The target is a DUF362 domain-containing protein, or possibly one domain of it. The site consists of helices and loops that present a patch of aromatic side chains beside charged and polar groups. A 69-residue minibinder meets it with four strands and a loop.

Target sequence: MIHRSHAKSAGPRQVWTGQGTRLRWHVIRCRNMKKNLRTCARCGLKSNLEDEAVANVGLVKSSDHYAAVRSALDLIKDDVTIPADLPVLVKPNMVSPDISLTATPVDAVRATLDFLQDLGVKKFIVGEGSAETADTMGGFERFGYLPLQDSYDIEFRDLNKDEPVELEALDANYEPITIRLAKSYFTSYVVSVSRMKTHNNAVVTLSIKNCAIGSILNPDRSTVSHDPGPINLSLVRLNRAAPPQLAVIDGVVGMEGNGPVDGTAISSGVALAGTNSIAVDRVGAEVMGFDTRSIGYLTYLSQMTGLTRDDINVIGEDPTQCVTRFKAHDDVLWQFGWWIKDWESYVDKSAVLDPAFRPDLSATPAD

Starting binder: MKVEIVQVIGNVYLVTLDVEEDDEIKEIVVFINKEDGDYKVIMAWDADTVDEYELTDEELEKIIEVIES

All structures and effects on binding described here are inferred by computation, not observed experimentally. Each variant is built on the running best and compared with it. Residues with three-digit numbers always belong to the target.

In the starting model, binder residues V6, Q7, L14, E27 and V29 face the target's polar stretch of D291, R293 and S294. Binder I9, V12 and F31 gather around F336, while M43, W45 and the loop bearing V50 meet a region containing W338, W339 and W343.

The first variant, L14V, is predicted to bind much worse. Leucine on the second strand rests against D291, whereas valine keeps no steady contact. The binder shifts, and Q7 exchanges its hydrogen bond to S294 for one to the G289 backbone. The shorter side chain probably cannot reach the target.

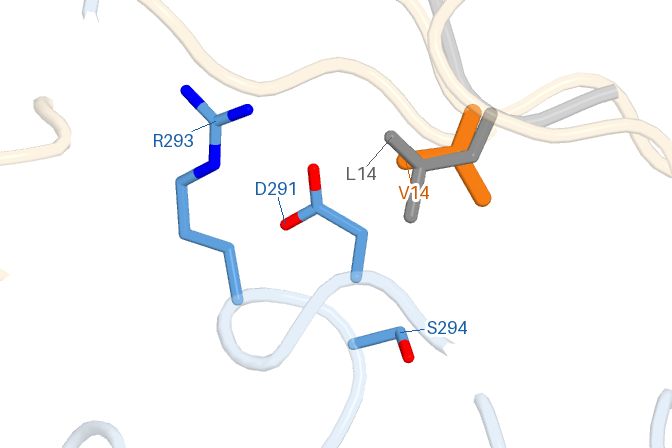
L14V near target D291, R293 and S294, with the old side chain in gray, the new one in orange and target residues in blue. Here and below, any dashes link polar atoms that lie close in one sampled model; the text goes by what most predictions agree on, which may be fewer bonds.

Q7N is predicted to impair binding severely. Glutamine on the first strand lies against D291 and hydrogen-bonds to its backbone and to S294. Asparagine, one methylene shorter, bonds instead to the G289 backbone in a displaced pose, suggesting that the amide needs glutamine's reach.

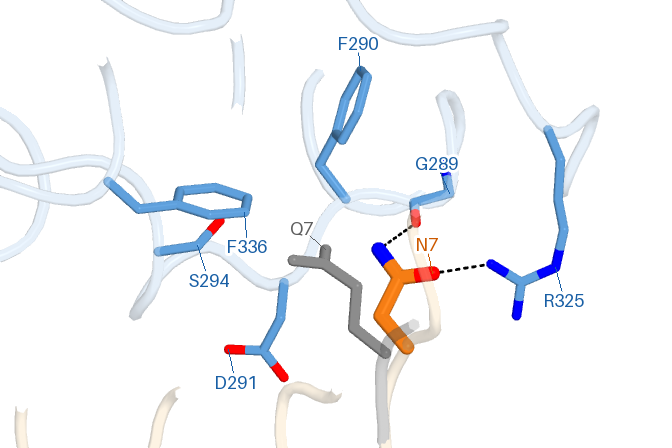
Q7N with target G289, F290, D291 and S294.

The loop change T49V is predicted to destabilize the complex greatly. Threonine only grazes Q303, W343 and E344, and valine still brushes Q303 and W343. Elsewhere, Q7 loses its S294 bond and V29 leaves R293 as the binder moves. The faint local contacts do not explain so large an effect.

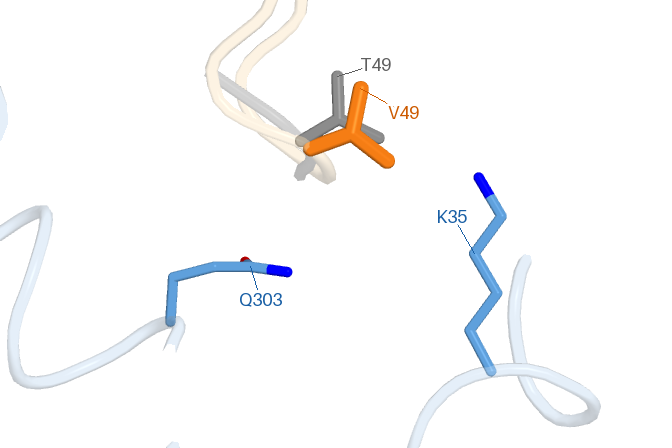
T49V near target K35 and Q303, with the old binder superposed on the new pose.

With M43L, on the fourth strand, the binder is predicted to bind far worse. Both side chains touch W339, but the pose changes, W45 loses W339 and Q7 loses S294. Branched leucine may fit beside the tryptophan less comfortably than flexible methionine.

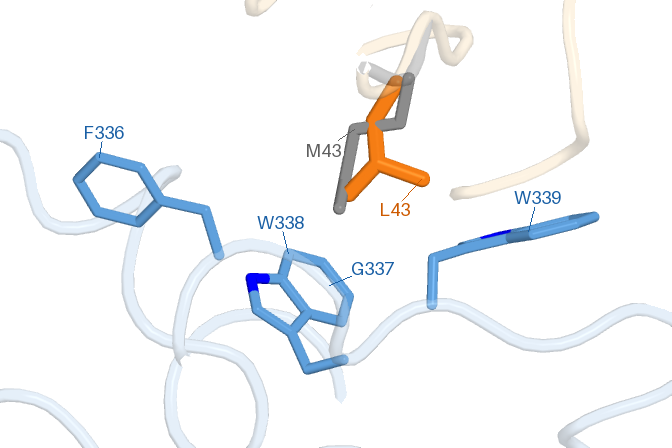
M43L beside target F336, W338 and W339, with the old binder overlaid on the new pose.

Q7E is predicted to impair binding sharply. The glutamine's hydrogen bonds disappear, glutamate merely skims F290 and D291, and binder I9 comes away from F290. Glutamate has the same length but lacks the amide donor and brings negative charge toward D291, so reach alone appears insufficient.

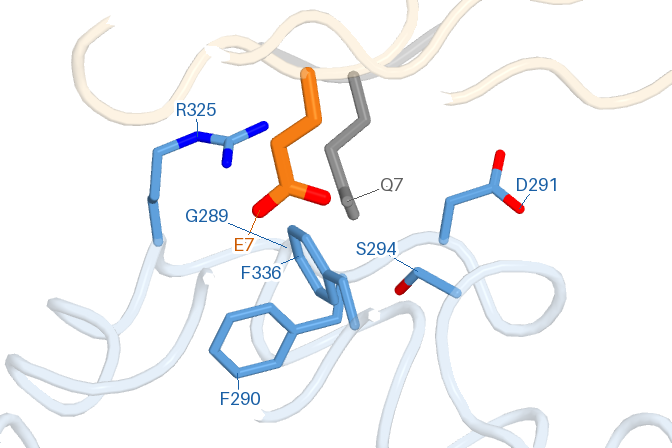
Q7E with target F290, D291 and S294.

Together, V50I and E52R are predicted to destabilize the complex substantially. Isoleucine keeps valine's contacts with T299, Y300, Q303 and W343, but its backbone bonds only to W339, losing W343. Arginine lies against W339 as glutamate did, and Q7 loosens from D291 and S294. Extra bulk or reversed charge could unsettle this loop, but the two cannot be separated.

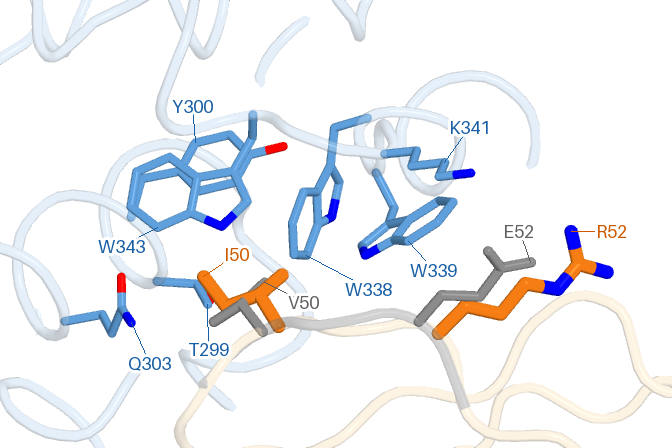
V50I and E52R among target T299, Y300, Q303, W339, K341 and W343.

T16D is predicted to improve binding. Threonine on the second strand hardly reaches R293, while aspartate forms a salt bridge with it, a plausible source of the gain. In the adjusted pose, binder E27 gives up its own bridge to R293, W45 gains R293 and T299, and Q7 trades S294 for the G289 backbone. T16D is carried forward.

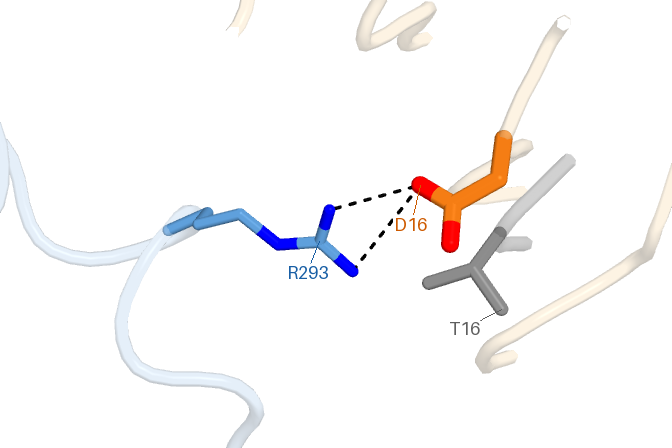
T16D beside target R293.

Adding W45F is predicted to stabilize the complex further. Phenylalanine on the fourth strand retains the tryptophan's contacts with T299, W338 and W339 and drops the one with R293. The smaller ring may settle more easily against the target's tryptophans, although no new contact accounts for the gain. The running best now carries T16D and W45F.

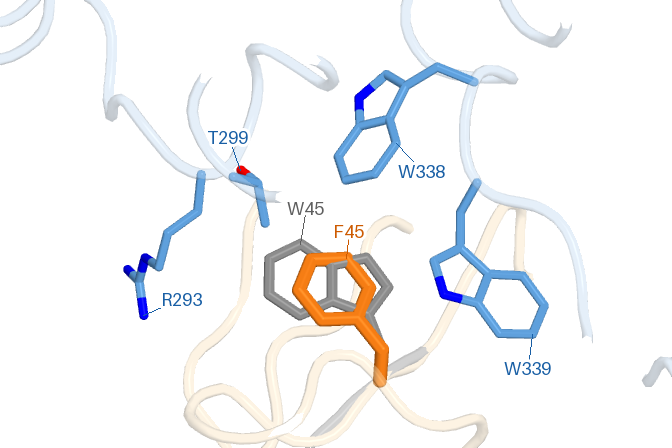
W45F with target R293, T299, W338 and W339, the old binder laid over the new pose.

The V29W variant is predicted to bind worse. Tryptophan on the third strand touches R293 just as valine does, and the shifted pose even brings V6 onto R293 and restores the E27 salt bridge. These contacts leave the loss unexplained, though the large ring may be hard to accommodate.

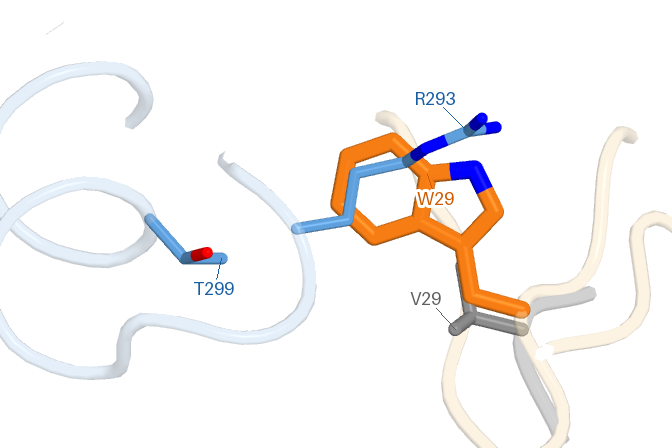
V29W near target R293 and T299.

F31L with N33H, both on the third strand, is predicted to bind better. Leucine keeps phenylalanine's contact with F336 but releases S294, and histidine lies against L333 as asparagine did. Q7 returns from G289 to S294, while L14 gains R293 and S294. A smaller residue at position 31 may let these neighbours approach, but neither change is tested alone. Both join the running best.

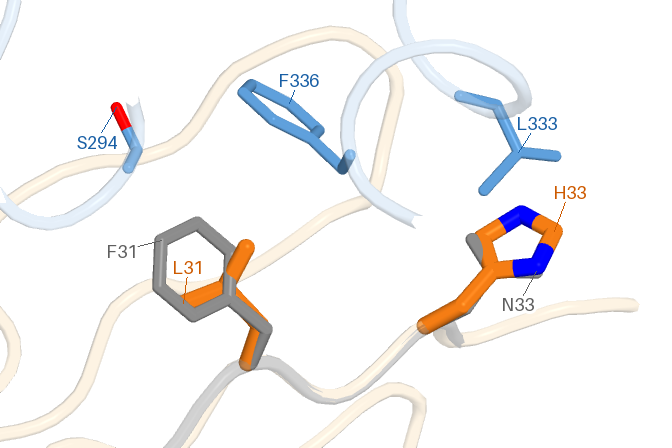
F31L and N33H with target S294, L333 and F336, the old binder superposed on the new pose.

The pair E20R and F45K is predicted to impair binding drastically, and no reliable bound arrangement emerges. Binder E20 has no lasting target contact, whereas F45 sits against T299, W338 and W339. Replacing that ring with a charged lysine is the likelier cause, though E20R may contribute.

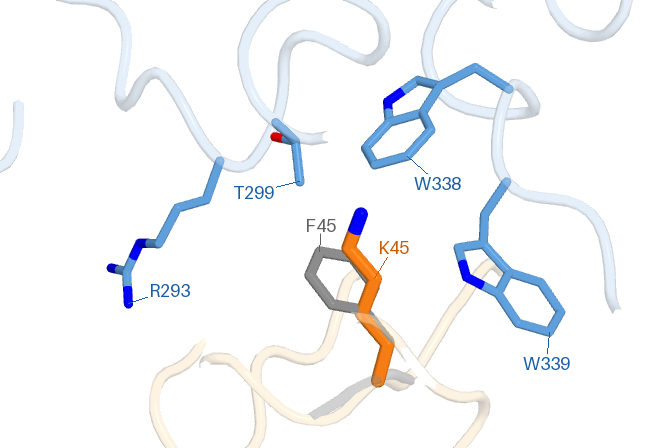
F45K near target T299, W338 and W339, with the variant placed on the earlier design's pose.

Combining E4P and L14I is predicted to destabilize the complex. Binder position 4 stays out of steady contact. Isoleucine at 14 holds D291 but loses R293 and S294, and Q7 again slips from S294 to G289. The resemblance to L14V suggests that branching next to the backbone suits this position poorly, although proline could also disturb the first strand.

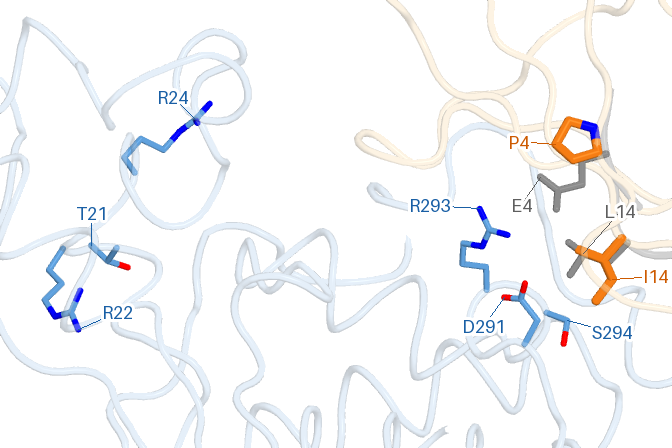
L14I and E4P with target R22, R24, D291, R293 and S294.

E27K with E61D is predicted to leave binding about the same. Binder E27 bridges to R293 in the running best, and lysine abandons that contact. Position 61, in the binder's helix, is out of contact either way, while I42 gains F336. The E27 bridge seems dispensable, perhaps because D16 also pairs with R293. Neither change is kept.

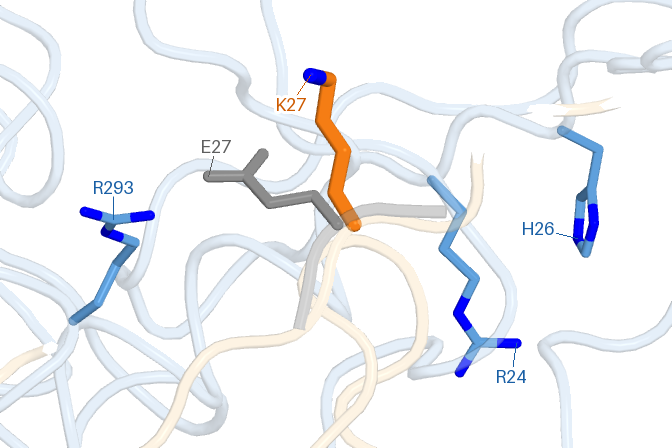
E27K near target R24, H26 and R293.

L60F is predicted to make no appreciable difference to binding. Neither leucine nor phenylalanine at this helix position engages the target steadily, so the ring probably has nothing to add. The running best stands.

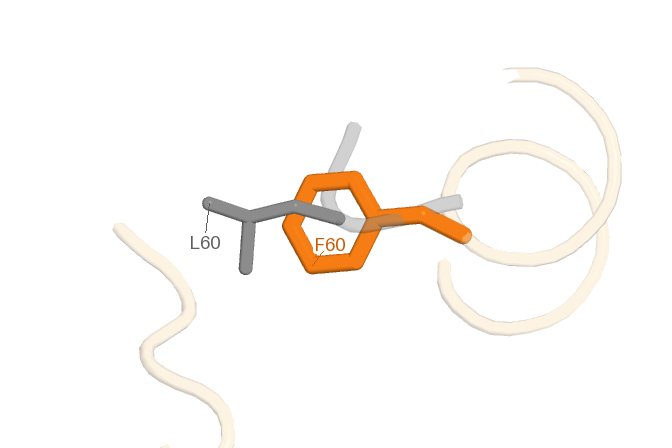
L60F, with no target residue near enough to be drawn.

Y53H is likewise predicted to be roughly neutral for binding. Neither ring at this loop position holds a target contact, and although a shift brings Q7 against D291, the change is not retained.

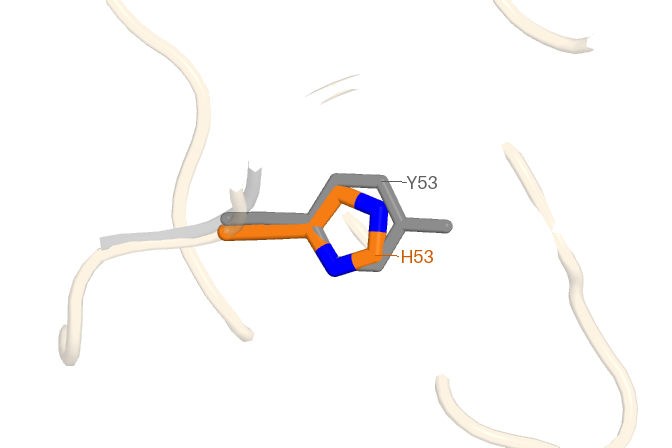
Y53H, with no target residue within drawing range.

The combination of V12W and M43L is predicted to bind much worse. Tryptophan on the second strand adds L333 to valine's contact with F336, but leucine keeps only W338 where methionine also reaches W339. Binder L14 loses R293 and S294, and Q7 loses S294. Since M43L alone was unfavourable earlier, it may explain the result, leaving the effect of V12W uncertain.

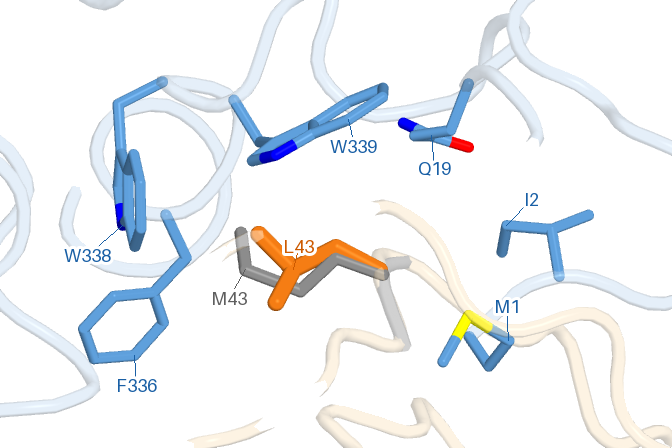
M43L near target F336, W338 and W339, with the old binder overlaid on the new pose.

The best design overall carries T16D, F31L, N33H and W45F. It is predicted to bind far better than the starting binder, and its interface is modelled with confidence.

Final binder: MKVEIVQVIGNVYLVDLDVEEDDEIKEIVVLIHKEDGDYKVIMAFDADTVDEYELTDEELEKIIEVIES

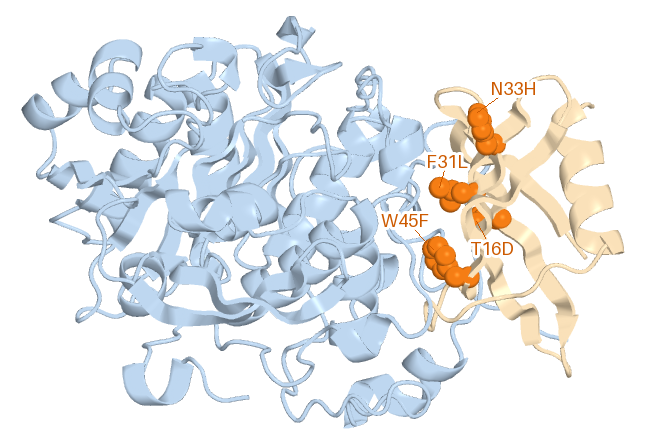
The final complex, with the target in pale blue, the binder in pale orange and side chains that differ from the start as orange spheres.

Along the target's polar stretch, the predictions favor glutamine at binder position 7, long enough to bond to both the D291 backbone and S294, and leucine at 14 to span D291, R293 and S294. Target R293 is best served by aspartate at 16 and a compact valine at 29, while the acid at 27 appears optional.

Over the aromatic patch, they favor nonpolar side chains of moderate size: binder I9, V12 and L31 around F336, with H33 against L333, and methionine at 43 and phenylalanine at 45 against W338 and W339. In the favored loop, T49 is preserved, V50 nestles among T299, Y300, Q303 and W343 with backbone bonds to W339 and W343, and E52 pairs with K341.

The predictions argue against a shorter or acidic residue at binder position 7, valine at 14 or 49, leucine at 43 and tryptophan at 29. Isoleucine at 14, lysine at 45 and the V50I and E52R pair are also suspect, though each substitution appears only alongside another. Even conservative changes can carry large predicted costs at this site, and the fit of a side chain seems to matter more than the surface it adds.